User: The target is nicotinamide-nucleotide adenylyltransferase from the TACK group, and the binder is a nanobody.

Target sequence: MRGLMMGRFQPFHLGHLKLAEQILKECDEVIIAITSSQFNYLEKDPFTAGERIEMIHNSLKDISIDMSKIFVVSLENQFNVATWASYLKSALPHFDKVYSGNDYVSMLLSDSGIHVVKPVFLDRTKFNATKIRNMIILNENWKDFVPNAVYELLIKINAKNRLTVISKTDTKPTEH

Starting design: EVQLVESGGGLVQAGGSLRLSCVASGITDDLWYMAWYRQPPGNERDWVATIFSRKLDYADSVKGRFTVSRDNAKNTLYLQMNSLEPEDTATYYCWDKLRQIWGQGTLVTVSS

The two are predicted to dock like this:
Amino acid sequence: MRGLMMGRFQPFHLGHLKLAEQILKECDEVIIAITSSQFNYLEKDPFTAGERIEMIHNSLKDISIDMSKIFVVSLENQFNVATWASYLKSALPHFDKVYSGNDYVSMLLSDSGIHVVKPVFLDRTKFNATKIRNMIILNENWKDFVPNAVYELLIKINAKNRLTVISKTDTKPTEH
Amino acid sequence: EVQLVESGGGLVQAGGSLRLSCVASGITDDLWYMAWYRQPPGNERDWVATIFSRKLDYADSVKGRFTVSRDNAKNTLYLQMNSLEPEDTATYYCWDKLRQIWGQGTLVTVSS
């Protein structure tokens, strides 16, 4: 039994790690698919696919997960939504079910005959990647929302400076 | 809706033991990332212990004396405190990091 979870992971946060552990309690293996992998150094997508892979890998390793049960795979954006389910089946290792709390994603996958499971933590929105990125810029207590491996990586790459420069390059973040 | 309620505090002689409980209500999943903090009189809250998935971590001042555990079937976090010292006198709080909520606290007084 192999479960799939997908996300941009900008950054990978505790809500994501909790979901990965839930999948491993219910399945033998998990695929963690990084979406929008081609985008980086942008306001919505500031971190590279390689950086996101390191966030995921090191966070799972730090809690002693058997890494032989983990697939980390990159997915690029697809413009044709009608073929998206076929793209997933082609681009990913075999999966038996998808864990998603996004109603739009659930509709698309279910319409294509893919089994979708709603995560237990779906209705809790305290962990939000956009909020975490804003907290980094403002030097707020963002450490509490990410795994330690993510915190260490983001300090090492000077994420505050990167996010700050990116936000000045876009005319402004106008949505609050 | 979600609430944490600590209990088990009280007065105890130095060298004694107490077991604190933190009962979570309104929770639909497990107690995945939980911590105990304590606030000595007139001071800031200090970290005591954490249970994160299966990983346990303790402050140096309590290692070997305190044990954190949980019972997900009862939605309860425990702190077993042994070999208590007067310096352990504080209000003890449980913290659910994933849900970002605090309990109300339970007072522990250790007399010499």

How does the nanobody sit?

Reply: Its CDR loops cover a mostly helical patch. The binder's Trp32, Tyr33, Phe52 and Leu98 rest against a surface that includes the target's Leu14, Leu17, Ile63 and Phe127. Around them, binder Asp30 pairs with target Lys18 and Lys25, and binder Lys97 with target Asp144. Numbering is sequential along each chain, with no antibody scheme. All structures and effects here are computed from a model's assessment of the interface, with nothing measured in a lab.

User: What does K55H do to the starting design?

Reply: It is expected to hurt badly. Lys55 in CDR2 only grazes the target's Asp62, yet the histidine mutant has no reliable placement. So faint a contact does not explain the loss, and the start remains the running best.

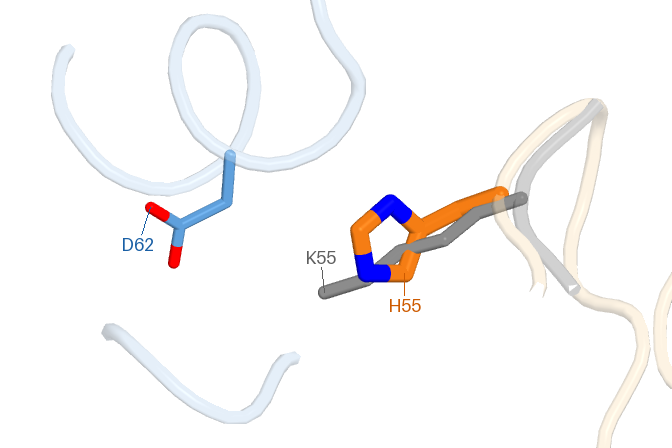
K55H near target Asp62, with the old side chain gray, the new one orange and target residues blue. Here and below, any dashes link polar atoms that lie close in one sampled model; the text goes by what most predictions agree on, which may be fewer bonds.

User: And F52S?

Reply: The modelled interface deteriorates sharply. Phe52 in CDR2 lies against the target's Leu17 and Ile63, and with serine the model cannot dock the nanobody convincingly. A small polar side chain probably leaves that hydrophobic patch uncovered.

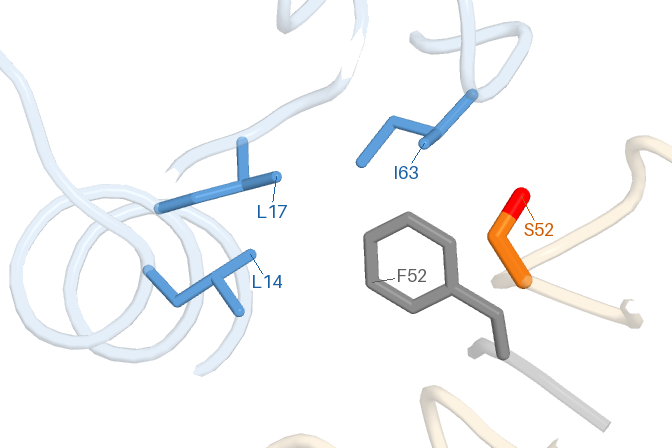
F52S with target Leu14, Leu17 and Ile63.

User: How does D30Q fare?

Reply: It underperforms in silico. Asp30 in CDR1 forms salt bridges with the target's Lys18 and Lys25, while the mutant's position is uncertain. Glutamine can hydrogen-bond but lacks the negative charge, which is the likely cost beside these lysines.

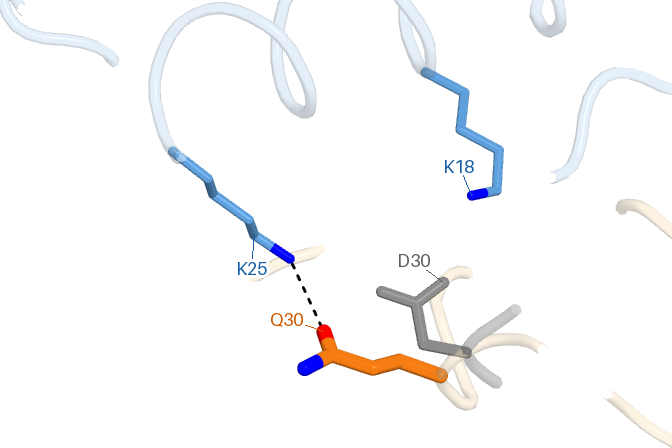
D30Q with target Lys18 and Lys25.

User: What about T28I, R54P and L98N together?

Reply: The trio is predicted to be strongly deleterious, and no trustworthy complex emerges. Thr28 and Arg54 only brush the target, whereas Leu98 in CDR3 nestles among its Leu14, Lys18, Phe121 and Phe127. Polar asparagine looks ill suited there, but proline could also distort CDR2, so the blame cannot be assigned.

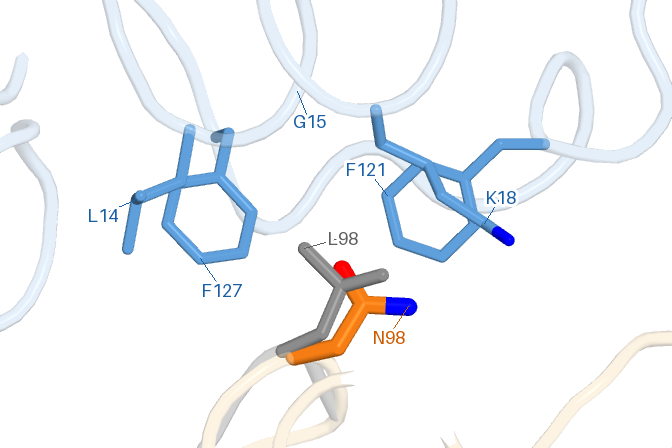
L98N overlaid on the earlier pose, with target Leu14, Lys18, Phe121 and Phe127.

User: And a mutant with D29I, W32E and I101E?

Reply: It is expected to hurt a great deal, with no dependable binding mode. Asp29 touches the target's Val120, and Ile101 has no lasting contact. Trp32 leans on target Leu17 and Lys18 and hydrogen-bonds to Glu21. Replacing it with glutamate may lose packing and repel Glu21, though that edit is not isolated.

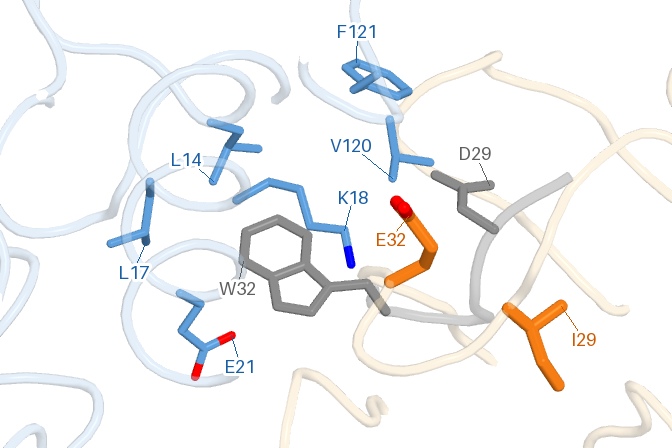
W32E and D29I overlaid on the earlier pose, with target Leu17, Lys18, Glu21 and Val120.

User: What happens with K97R?

Reply: The modelled interface improves. Lys97 in CDR3 packs and forms a salt bridge with the target's Asp144. Arginine gives up the bridge but keeps the packing, reaches Leu14, and hydrogen-bonds to the backbone of Lys143, Asp144 and Val146. Its broad guanidinium group can serve several carbonyls at once, which may account for the gain. This mutant becomes the running best.

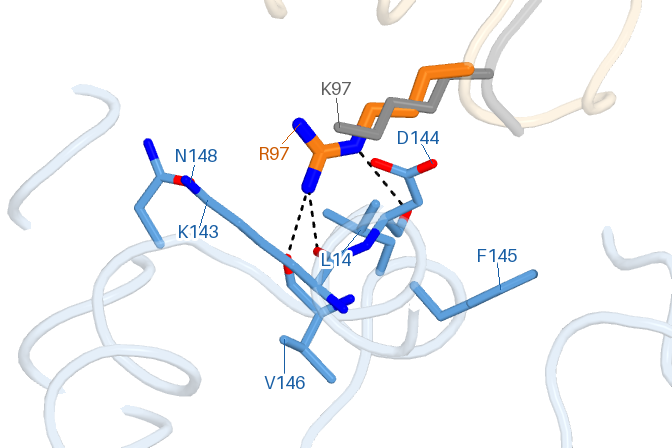
K97R with target Leu14, Lys143, Asp144 and Val146.

User: On that background, what do T28P, F52Y and R97I do?

Reply: Together they outperform the running best in silico by a wide margin, and all three carry forward. Tyr52 keeps phenylalanine's contacts with the target's Leu17 and Ile63, adds Leu14 and Pro147, and hydrogen-bonds to the Asn148 backbone. Ile97 trades arginine's hydrogen bonds and Asp144 contact for hydrophobic packing on Leu14 and Phe145. Pro28 makes no consistent contact, where threonine skimmed Val120.

The nanobody also shifts. Its Asp29 takes over the salt bridge to target Lys18 from Asp30, its Leu31 packs on Lys18 and makes a backbone hydrogen bond to it, and its Trp32 leaves Leu14 and Leu17. Better hydrophobic coverage is a plausible cause, but this mutant alone cannot apportion the credit.

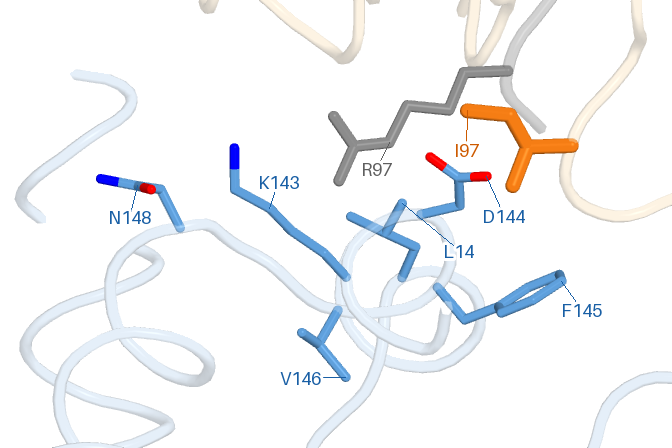
R97I with target Leu14, Lys143, Asp144, Phe145 and Val146.

User: How about Y33W, W95R and I97Y?

Reply: The modelled interface deteriorates severely, and the placement becomes unreliable. In the running best, Tyr33 packs against the target's Leu14, Leu17 and Lys18, hydrogen-bonding to Glu21 and the Lys18 backbone. Trp95 covers target Asp144 and Phe145, next to Ile97. Larger rings at 33 and 97 may crowd the site, or arginine may poorly replace the flat face of Trp95.

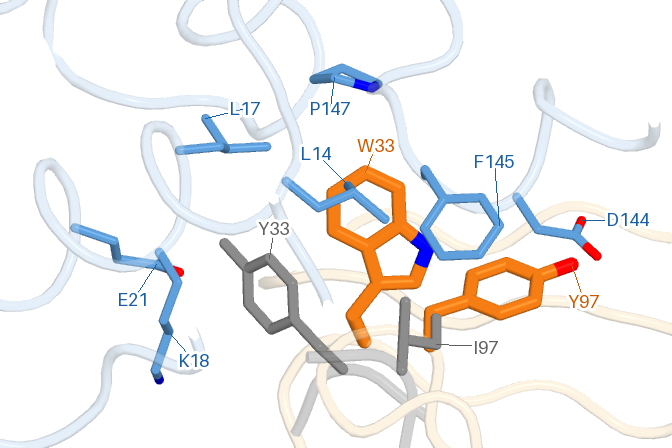
Y33W and I97Y with target Leu14, Leu17, Lys18, Glu21 and Phe145.

User: And Y33F, S53N and L98G?

Reply: That set is predicted to be highly deleterious, leaving no credible pose. Phenylalanine lacks Tyr33's hydrogen-bonding hydroxyl. Asparagine enlarges Ser53, which bonds to the target's Glu21 and touches Ile63. Glycine removes the side chain that Leu98 sets against target Leu14, Gly15, Lys18 and Phe127. Any of these could contribute.

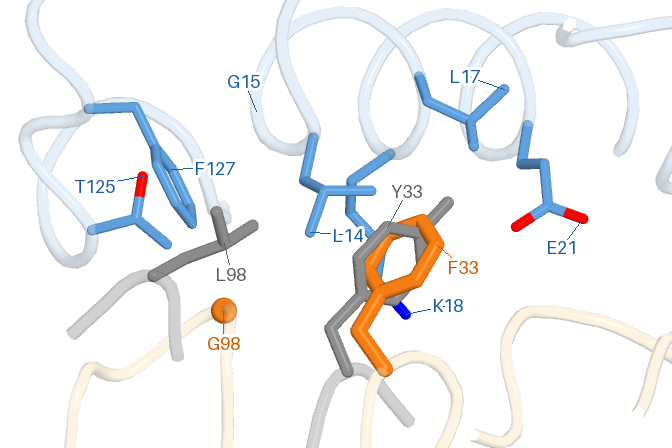
Y33F and L98G with target Leu14, Gly15, Lys18, Glu21 and Phe127.

User: What does Y52R do alone?

Reply: It underperforms heavily in silico. The ring of Tyr52 lies among the target's Leu14, Leu17, Ile63 and Pro147, and the arginine mutant finds no convincing fit. Taken with F52S, this suggests the patch favors an aromatic ring over a small polar or long charged side chain.

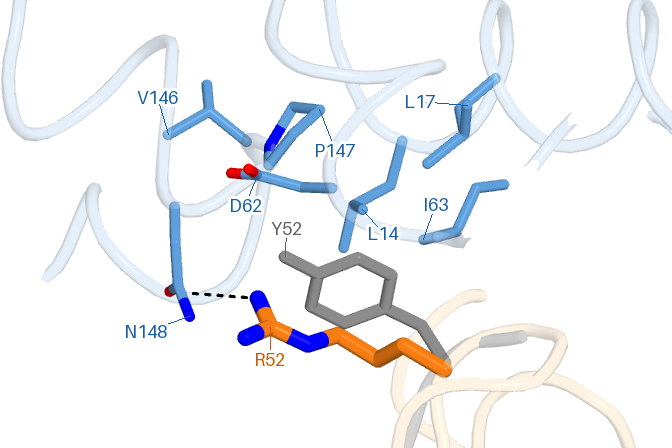
Y52R with target Leu14, Leu17, Ile63, Pro147 and Asn148.

User: And Q100M?

Reply: It is predicted to be neutral. Gln100 in CDR3 hydrogen-bonds to the backbone of the target's Lys126. Methionine instead packs against Lys126, Phe127, Lys131 and Phe145, while binder Leu98 gains a backbone-to-backbone hydrogen bond with Lys126. The exchange seems roughly even, and the running best keeps glutamine.

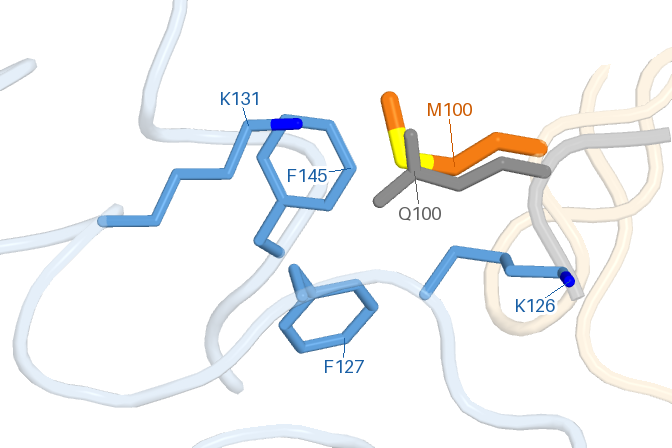
Q100M with target Lys126, Phe127, Lys131 and Phe145.

User: What about Y33L, S53I and I97S?

Reply: They are expected to hurt substantially, and the model cannot settle on a complex. Leu33 and Ile53 cannot make the side-chain hydrogen bonds that tyrosine and serine offer the target's Glu21. Ser97 has little bulk to cover Leu14 and Phe145. Both polar and hydrophobic matching probably suffer, in unknown proportions.

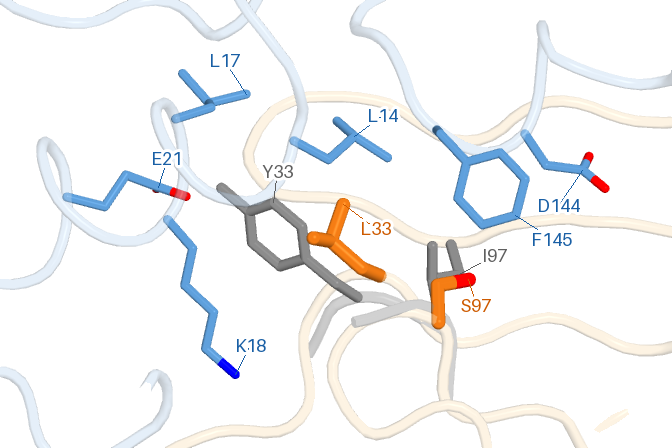
Y33L and I97S overlaid on the earlier pose, with target Leu14, Glu21 and Phe145.

User: How does D57E compare?

Reply: The modelled interface holds about level. Asp57 in CDR2 forms a salt bridge with the target's Lys143, whereas the longer glutamate rests on Asn148. Binder Pro28 gains contact with target Val120, and binder Lys55 stops packing on Asp62. The Lys143 bridge appears dispensable here, but the edit is not kept.

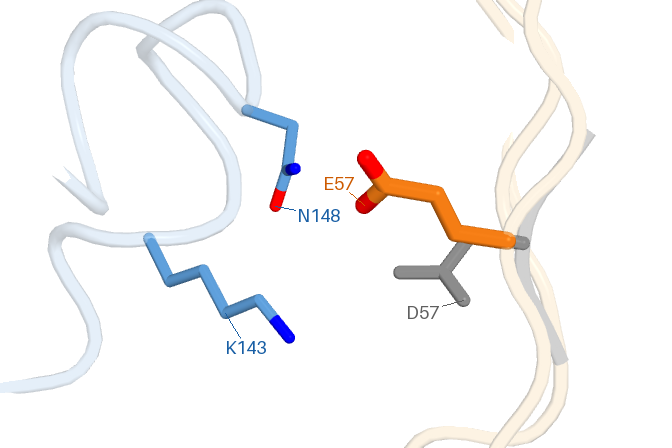
D57E with target Lys143 and Asn148.

User: What does K55H do on the current running best?

Reply: Here it is predicted to be beneficial, and it joins the running best. Lys55 packs and forms a salt bridge with the target's Asp62. Histidine lies against Asn148 instead, and neighboring binder Arg54 gains packing on Ile63. The same edit is strongly unfavorable in the starting design, so its value presumably depends on the shifted pose or the intervening edits.

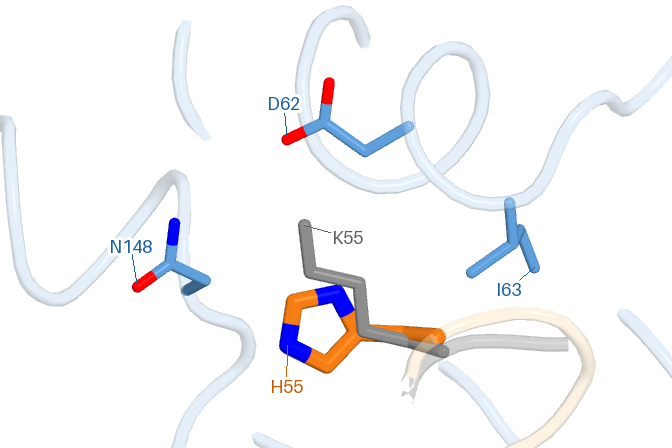
K55H with target Asp62, Ile63 and Asn148.

User: And Y33S, Y52F and D57I?

Reply: This mutant underperforms by a long way in silico, with no well-defined placement. Serine strips away the ring that Tyr33 lays on the target's Leu14, Leu17 and Lys18. Phe52 lacks the hydroxyl for bonding to Asn148, and Ile57 cannot pair with Lys143. Position 33 is a reasonable suspect, but its effect is not separated from the others.

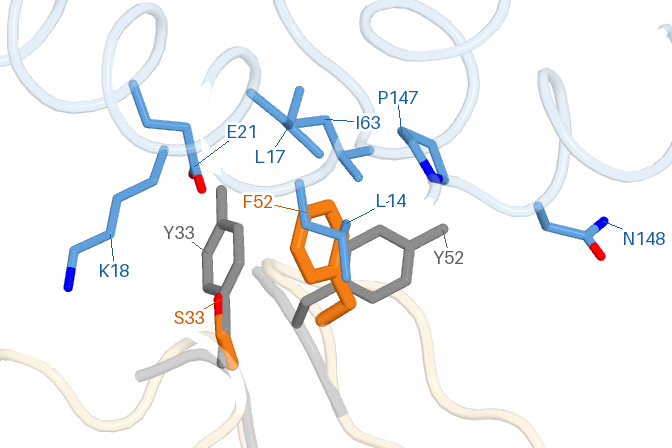
Y52F and Y33S overlaid on the earlier pose, with target Leu14, Leu17, Glu21, Ile63 and Asn148.

User: What about I97R?

Reply: The modelled interface deteriorates greatly. Arginine regains Asp144 packing and its hydrogen bonds to the target's Lys143, Asp144 and Val146 backbone, but loses isoleucine's contact with Phe145. The nanobody shifts too: its Asp30 returns to target Lys18 and its Trp32 to Leu17, while its Leu31 leaves Lys18 and Glu21. This isolates Ile97 as important in this background. Arginine beats lysine in the original arrangement, but isoleucine seems to permit a better one.

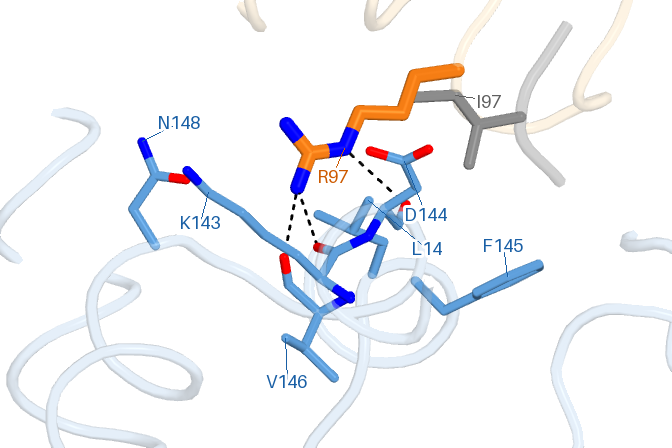
I97R with target Leu14, Lys143, Asp144, Phe145 and Val146.

User: Which design comes out best overall?

Reply: The one carrying T28P, F52Y, K55H and K97I, with position 97 reached by way of arginine. It far outperforms the start in silico, and its interface is confidently predicted.

Final design: EVQLVESGGGLVQAGGSLRLSCVASGIPDDLWYMAWYRQPPGNERDWVATIYSRHLDYADSVKGRFTVSRDNAKNTLYLQMNSLEPEDTATYYCWDILRQIWGQGTLVTVSS

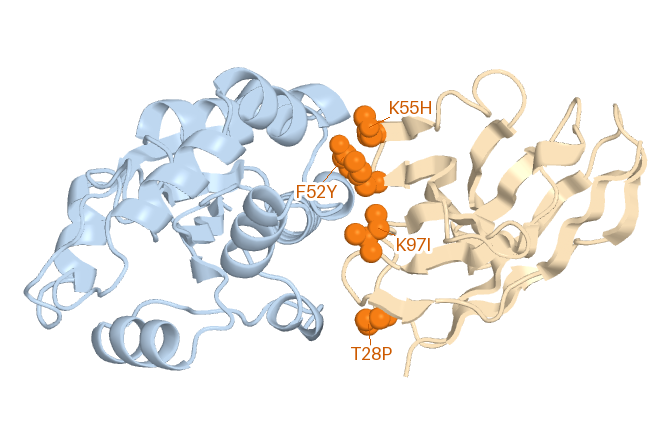
The final complex, with the target pale blue, the binder pale orange and side chains that differ from the start as orange spheres.

User: So what does this target want from a binder?

Reply: The predictions favor hydrophobic coverage around the target's Leu14, Leu17, Ile63 and Phe145. On the binder, that means an aromatic ring at 52, tyrosine in the best design, and a compact hydrophobic isoleucine at 97. Tyr33, Trp95 and Leu98 also carry the modelled interface, although their replacements fare poorly only in combinations, so their individual weight is uncertain.

Around this core, the models favor hydroxyls at binder 33 and 53 for the target's Glu21, and acidic residues at 29 and 30 for its Lys18 and Lys25. His55 helps only in the later background, while 57 accepts aspartate or glutamate and 100 accepts glutamine or methionine.

The predictions argue against serine or arginine at 52, against glutamine at 30 in the starting pose, and against arginine at 97 once the improved pose is available, despite its extra hydrogen bonds.